# Side-chain swaps in a nanobody against a Variovorax MarR family regulator

The target is a MarR family transcriptional regulator from Variovorax.

Target sequence: MSAAVPGALDFCLALTHAQAGLARRLDDDLGAFHGLNFGDFTLLYLLMRSDHGRLPMPGLAHSLGLPVSALIRKMVLLEKTGLAERVAGPDTDARRHAALRPGGRRLVQDAVATVEAHCKEALRPVEPECLRAAHTALVAMSAMSGDNPPHGRAPACASG

Starting nanobody (VHH), numbered sequentially rather than by an antibody scheme: QLQLVESGGGLVQAGGSLRLSCTASGSTRLSGWFRQGPGKEREFVAYIRVSSGSTYYADSVKGRFTISRDNAKNTLYLQMNSLKSEDTAVYYCAATTETSPRELVWGKGTRVTVSS

Co-folded model of the target and the binder:
Amino acid sequence: MSAAVPGALDFCLALTHAQAGLARRLDDDLGAFHGLNFGDFTLLYLLMRSDHGRLPMPGLAHSLGLPVSALIRKMVLLEKTGLAERVAGPDTDARRHAALRPGGRRLVQDAVATVEAHCKEALRPVEPECLRAAHTALVAMSAMSGDNPPHGRAPACASG
Amino acid sequence: QLQLVESGGGLVQAGGSLRLSCTASGSTRLSGWFRQGPGKEREFVAYIRVSSGSTYYADSVKGRFTISRDNAKNTLYLQMNSLKSEDTAVYYCAATTETSPRELVWGKGTRVTVSS
């Protein structure tokens, strides 16, 4: 039997609690066996997926949900450990870029399996159609910041 | 304090197999293996989460190495098959506990030499 639609506050609290639990488990395992926290993994992973291992700092900060000042602080630590670095763009480009270093690439490549396994385990009780609907809702929520205005409705989540 | 004792290292020909063991003096949360080859930094090999039995492997060993655990004996195993010269290293058992979930305790290491 379907449950009633949760109120907006109840849903956002559940999202917050789910995210916090997943992040804590990832931080524990990444920290122990890879020397990373999940936030740094996410940053390095986005760089690894990008063309040439580089991204402009403002866009990367936006993707991480961070102000640029917080991203700069993360980059200082990542530079000190040799995982990433800030590089200049083209000679005339005033914006700065984050770039993945070879050590950071190796570290992320080793850590990806850990992160994927944790994500799969966290989603094990979630049916595929519910996952699809939830992902659509999360994308729509992210777009409410005005960056990518959404169209259409999230599909209903059928649950038993 | 948690103590980890490795055994099973030795000399083996390329293509051969070897099984490493690590006995823990108490309960662990994560337990696994790292290795350090000549002139290299220590690198992750594999680990297992005790509560779920979930296993994780570095890409360089997937399909060749199998990590497992005997809960009754508090013993961690690494079955290494199809060994290559680049697998030559000191292998370290490492584990965390529930009270220190992010801090690894290390064994003394056991040497594995793969001859060509």

Every structure and outcome here is a computed prediction, not a laboratory measurement.

## The CDR1 and CDR3 loops

The first variant carries L30Y in the binder's CDR1, and predicted binding is weaker. Neither it nor the starting design can be placed reliably on the target, so contacts cannot explain the difference. The starting design remains the parent sequence, the best so far and the basis for the next swap.

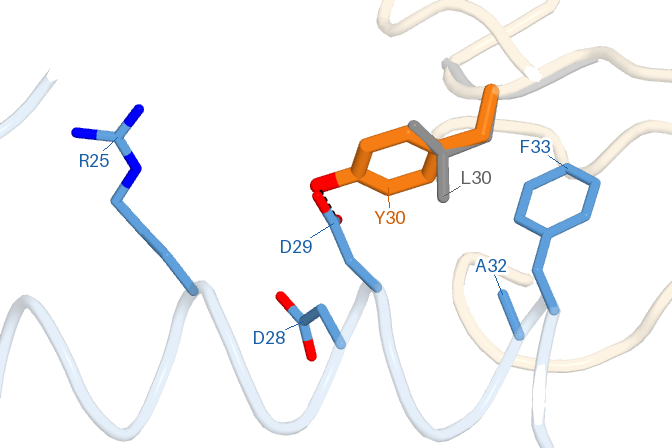
The L30Y swap, with the old side chain in gray, the new one in orange, and target residues Arg25, Asp28, Asp29, Ala32 and Phe33 in blue. Only one of the repeated predictions is pictured each time, with dashes for its possible hydrogen bonds; the description keeps to bonds found in a majority of the models.

With S100R, in CDR3, predicted affinity rises sharply. The nanobody now has a credible position on the target, yet its Arg100 makes no consistent contact there. Added positive charge may suit the acidic patch at target Asp27, Asp28 and Asp29, or the swap may alter the loop's shape, but both ideas are inferences. S100R enters the parent sequence.

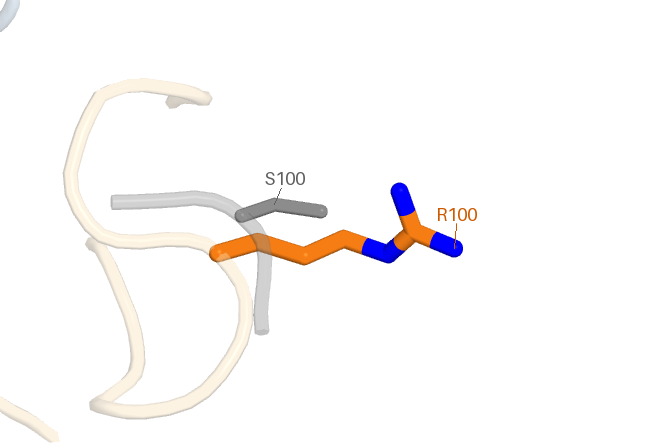
The S100R swap, with no target residue near enough to be drawn.

The CDR1 swap S31M is predicted to improve binding. Serine and methionine alike only graze target Phe33, so the contacts leave the gain unexplained. Met31 is carried forward alongside Arg100.

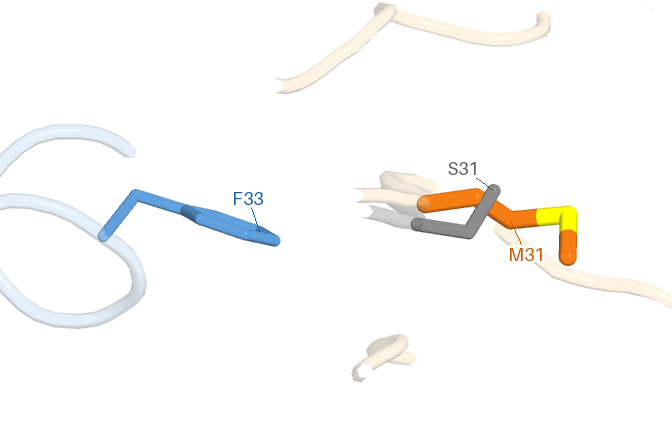
The S31M swap beside target Phe33.

## CDR2 and CDR1 around target Asp29 and Phe33

Y47F, at the start of CDR2, is expected to reduce affinity greatly. The binder's Tyr47 rests against target Phe33, His34 and Thr114 and forms a hydrogen bond with Thr114. Phenylalanine, which lacks only the hydroxyl, retains just the Phe33 contact, and binder Phe44 and Asp59 also lose touch with target Asp110. The hydroxyl probably fixes the ring where a nonpolar surface meets polar side chains. The parent sequence keeps Tyr47.

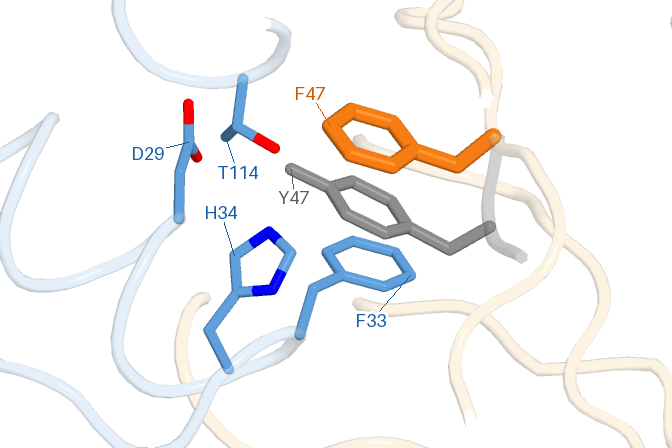
The Y47F swap with target Asp29, Phe33, His34 and Thr114.

For Y47M, at the same position, the predicted effect is strongly negative. Tyrosine's packing and hydrogen bond give way to a complex that cannot be modelled reliably. Methionine is hydrophobic but has neither a flat ring nor a hydroxyl, which suggests that nonpolar bulk alone is insufficient here. The swap is dropped.

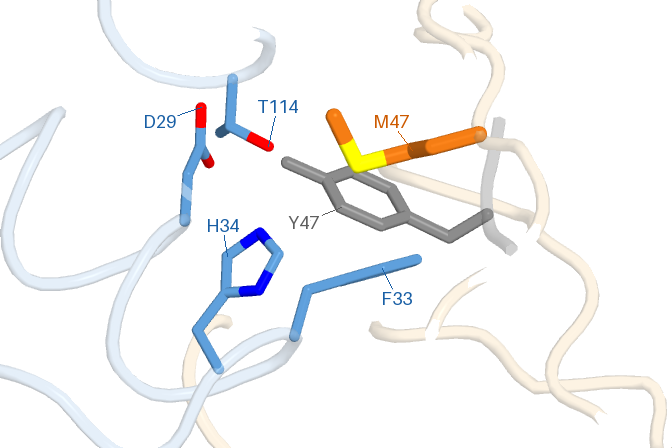
The Y47M swap with target Asp29, Phe33, His34 and Thr114.

Back in CDR1, L30I makes predicted binding much weaker. The binder's Leu30 lies against target Asp29 and Phe33, whereas the isoleucine variant has no dependable placement. The two side chains are isomers, so shape is the likely cause: isoleucine branches next to the backbone, where it may crowd the loop. Leu30 stays.

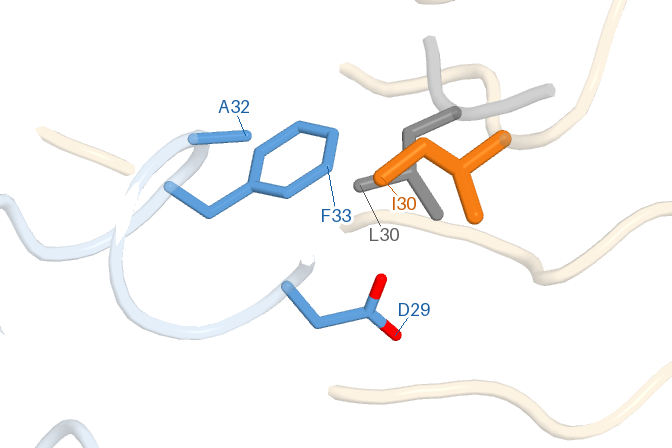
The L30I swap with target Asp29, Ala32 and Phe33.

Predicted affinity falls steeply with R49S, in CDR2. The binder's Arg49 forms a salt bridge with target Asp29, and it both touches and hydrogen-bonds to target His118. Serine holds no lasting contact, and binder Phe44 leaves target Asp110. A short, neutral side chain presumably lacks the reach and charge to link these target residues, and the parent sequence is unchanged.

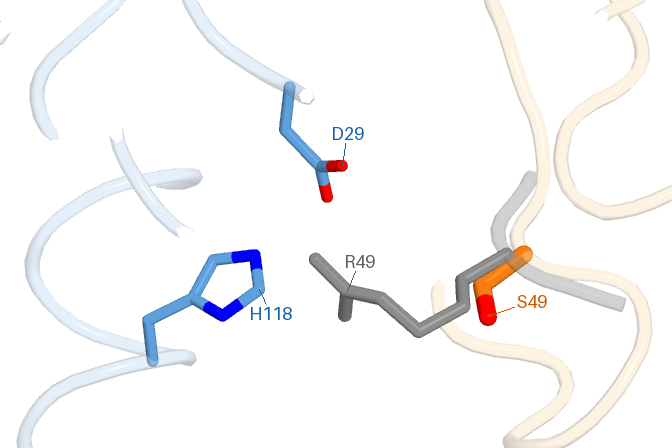
The R49S swap with target Asp29 and His118.

The CDR1 swap L30V is predicted to impair binding. Valine still meets target Phe33 but loses leucine's contact with Asp29. Elsewhere, binder Phe44 parts from target Asp110, while binder Tyr47 trades its His34 contact and Thr114 hydrogen bond for packing against target Asp29 and hydrogen bonds to Asp29 and His118. With tyrosine, isoleucine and valine all faring worse, position 30 seems to suit leucine's particular length and branching, and leucine is retained.

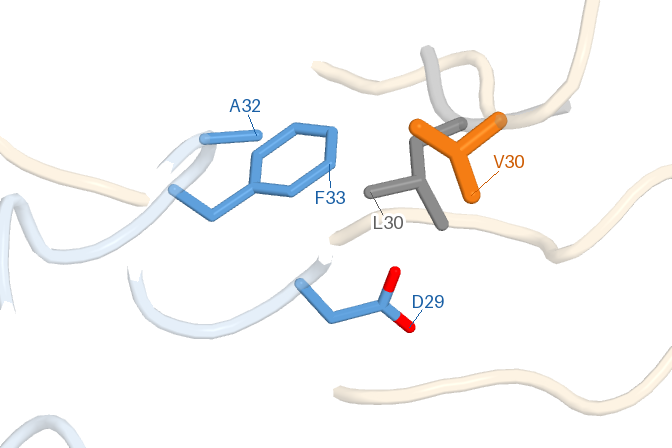
The L30V swap with target Asp29, Ala32 and Phe33.

## The loops near target Asp28 and Phe33

In CDR3, P101Q has a large negative predicted effect. The binder's Pro101 sits against target Asp28, whereas glutamine merely brushes Asp28 and Ala32. The salt bridge from binder Arg29 to target Asp29 disappears, as does the contact of binder Phe44 with Asp110, and Tyr47 again moves from target His34 toward Asp29 and His118. Proline restricts the backbone and may hold CDR3 in a shape that fits the target helix. It remains in the parent sequence.

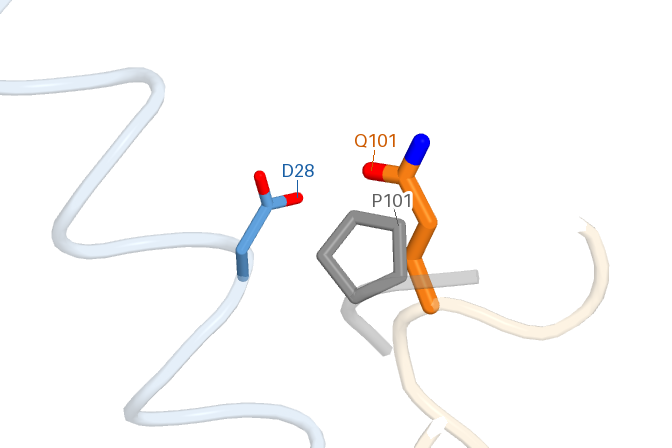
The P101Q swap beside target Asp28.

R29Y, in CDR1, is expected to enhance affinity. The binder's Arg29 forms a salt bridge with target Asp29; tyrosine instead lies against the neighboring Asp28 and hydrogen-bonds to it. This may spread the binder's polar groups more usefully, since its Arg49 already pairs with Asp29. Binder Tyr47 also exchanges its His34 contact and Thr114 hydrogen bond for target Asp29 and His118, and Phe44 leaves target Asp110. The same rearrangement accompanies L30V, however, so it cannot by itself account for the gain. The parent sequence now carries R29Y, S31M and S100R.

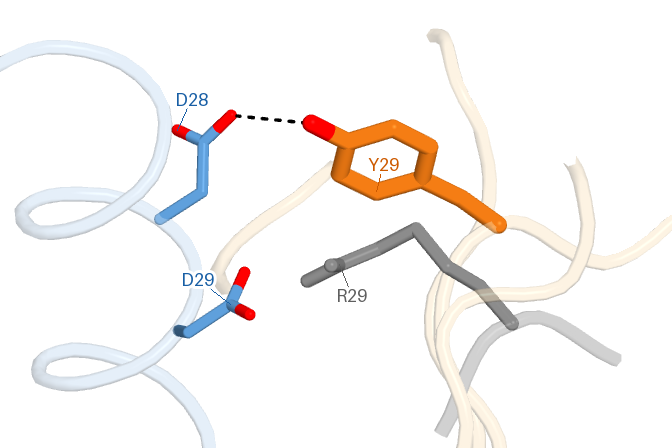
The R29Y swap with target Asp28 and Asp29.

With G32L, at the end of CDR1, predicted binding is far weaker. The binder's Gly32 makes only glancing contact with target Phe33, and the leucine variant has no trustworthy position on the target. Having no side chain, glycine may leave room for Phe33 or for nearby binder residues. The swap is not kept.

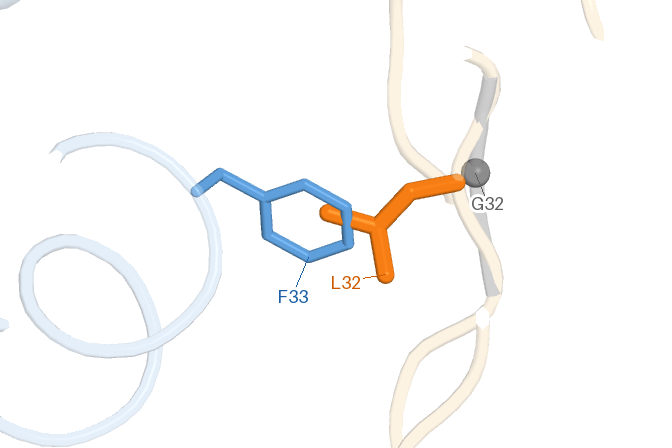
The G32L variant laid onto the pose of the parent sequence, with target Phe33.

Predicted affinity falls with the CDR1 swap Y29K. Tyrosine's hydrogen bond and packing against target Asp28 shrink to a marginal touch from lysine. Although this surface is acidic, tyrosine outperforms both arginine and lysine at position 29, suggesting that a ring bearing a hydrogen-bond donor is more useful here than positive charge. Tyr29 stays.

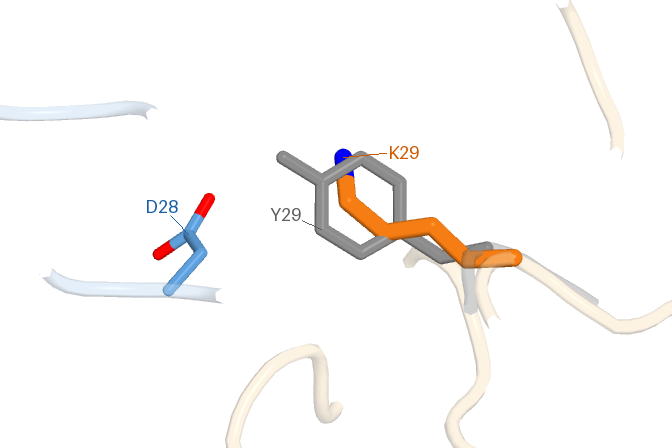
The Y29K swap beside target Asp28.

## The surface spanning target Asp29, Phe33 and His118

The CDR2 swap Y47T is predicted to impair binding severely. In the current parent sequence, Tyr47 hydrogen-bonds to target Asp29 and His118 while nestling against Asp29, Phe33 and Thr114. With threonine, no reliable complex emerges. Threonine has a hydroxyl but holds it close to the backbone, so this result, together with Y47F and Y47M, suggests that the site needs both the ring and the hydroxyl at its tip. Tyr47 is retained.

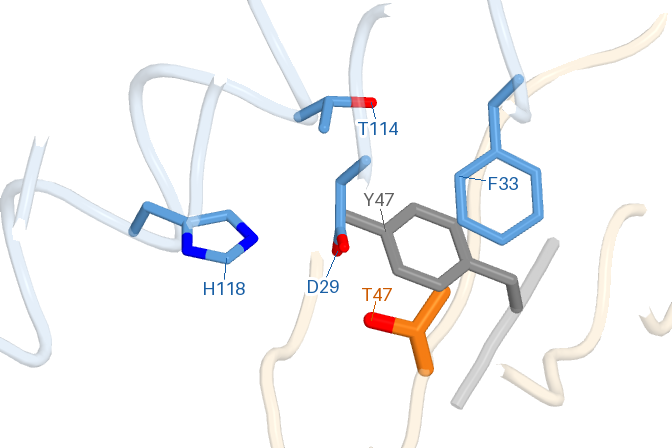
The Y47T swap with target Asp29, Phe33, Thr114 and His118.

For G32V, in CDR1, the predicted effect is strongly negative. As with leucine, glycine's light touch on target Phe33 gives way to an uncertain placement of the whole nanobody. Even this smaller side chain may be too bulky, or the backbone may need glycine's conformational freedom. The parent sequence keeps Gly32.

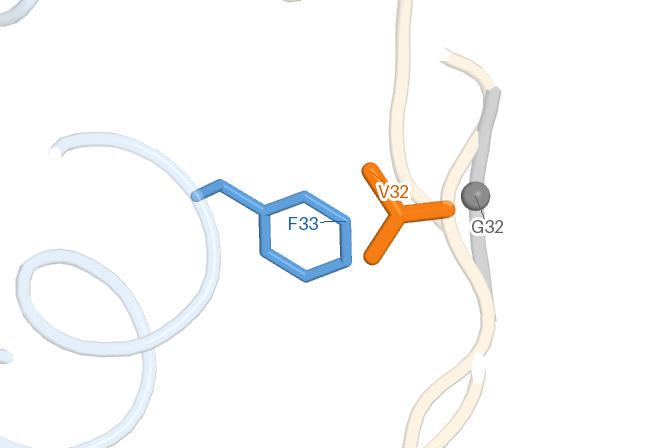
The G32V variant laid onto the pose of the parent sequence, with target Phe33.

R49E reverses a charge in CDR2 and is expected to reduce affinity greatly. The binder's Arg49 now lies along target Arg25 and Asp29 and forms a salt bridge with the latter. Glutamate hydrogen-bonds to target His118 but brings a negative charge close to Asp29. Hydrogen bonds from binder Tyr47 to target His118 and from binder Tyr56 to target Glu121 are also lost. Repulsion between the carboxylates plausibly unsettles the surrounding network, and the swap is discarded.

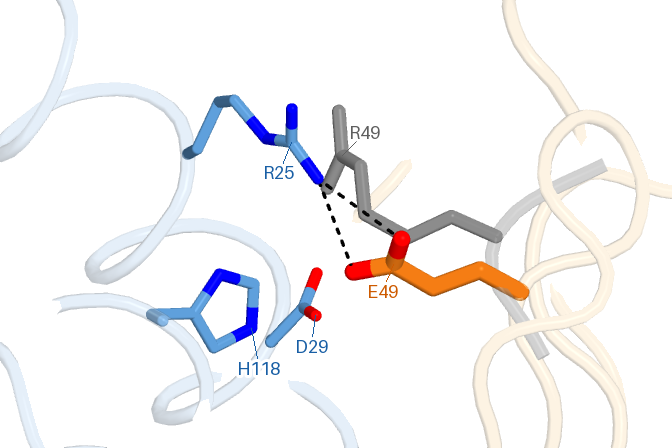
The R49E swap with target Arg25, Asp29 and His118.

When R49S is made again, now in the parent sequence containing Tyr29, predicted binding is weaker. Serine once more finds no stable partner, giving up the salt bridge to target Asp29 and the packing against Arg25 and Asp29. The penalty is milder than before, perhaps because the contacts now made by binder Tyr29 and Tyr47 help hold the complex together. It is also milder than that of R49E, consistent with a lost attraction costing less than a repulsion in its place. Arg49 stays.

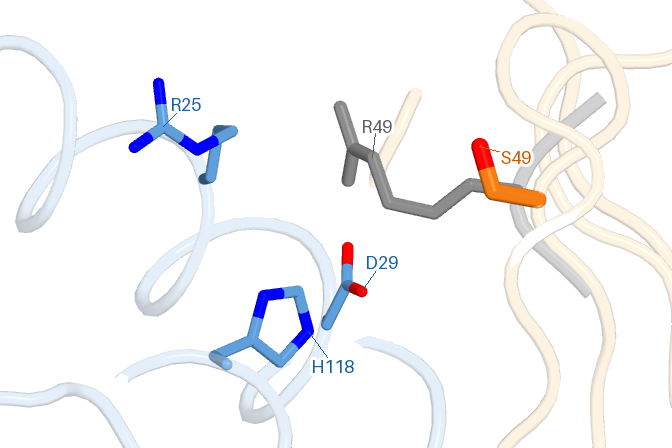
The R49S swap with target Arg25, Asp29 and His118.

With L104V, in CDR3, predicted affinity falls. Both leucine and valine contact target Ala32 and Phe33, but in the variant, binder Phe44 no longer rests on Phe33. The longer leucine may help organize the nonpolar cluster around that ring, and it is kept.

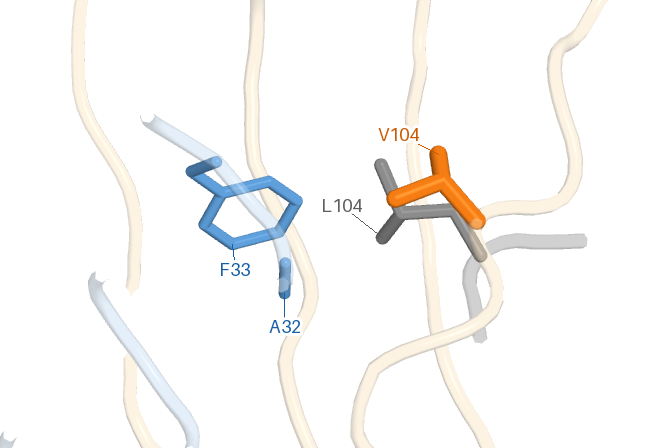
The L104V swap with target Ala32 and Phe33.

## The interface as a whole

The best design overall combines R29Y, S31M and S100R. Its predicted binding is far stronger than that of the starting design, and its interface is modelled with confidence.

Final sequence: QLQLVESGGGLVQAGGSLRLSCTASGSTYLMGWFRQGPGKEREFVAYIRVSSGSTYYADSVKGRFTISRDNAKNTLYLQMNSLKSEDTAVYYCAATTETRPRELVWGKGTRVTVSS

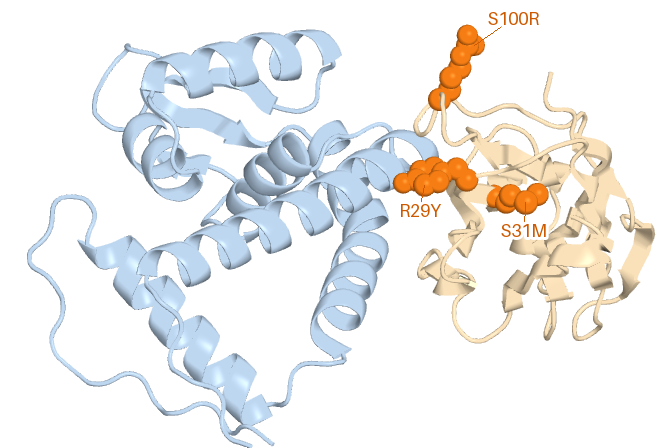
The whole final complex, with the target in pale blue, the binder in pale orange and the side chains that differ from the start as orange spheres.

The predictions favor a binder that surrounds target Phe33 with nonpolar side chains and offers polar partners to the acidic residues on the helical surface nearby. Binder Leu30, Phe34, Phe44, Tyr47 and Leu104 gather around Phe33, with leucine preferred over the alternatives tried at positions 30 and 104. Target Asp29 is best served by tyrosine at binder position 47, which also hydrogen-bonds to target His118, and by the long, positive arginine at 49. At target Asp28, the predictions favor tyrosine at binder position 29 and proline at 101.

Binder Arg102 adds a salt bridge to target Asp28, while Ser54 and Tyr56 hydrogen-bond to target Glu121, although no swap tests these residues, or Phe34 and Phe44. Arg100 and Met31 in the binder improve predicted binding for reasons that direct contacts do not reveal.

The predictions disfavor removing the ring or hydroxyl at binder position 47, placing a short neutral or an acidic residue at 49, adding bulk at Gly32, exchanging Pro101 for a flexible glutamine, and using β-branched residues at 30 or 104. Positive charge is not favored everywhere along this acidic surface: it suits position 49, whereas position 29 does better with a ring that can both pack and donate a hydrogen bond.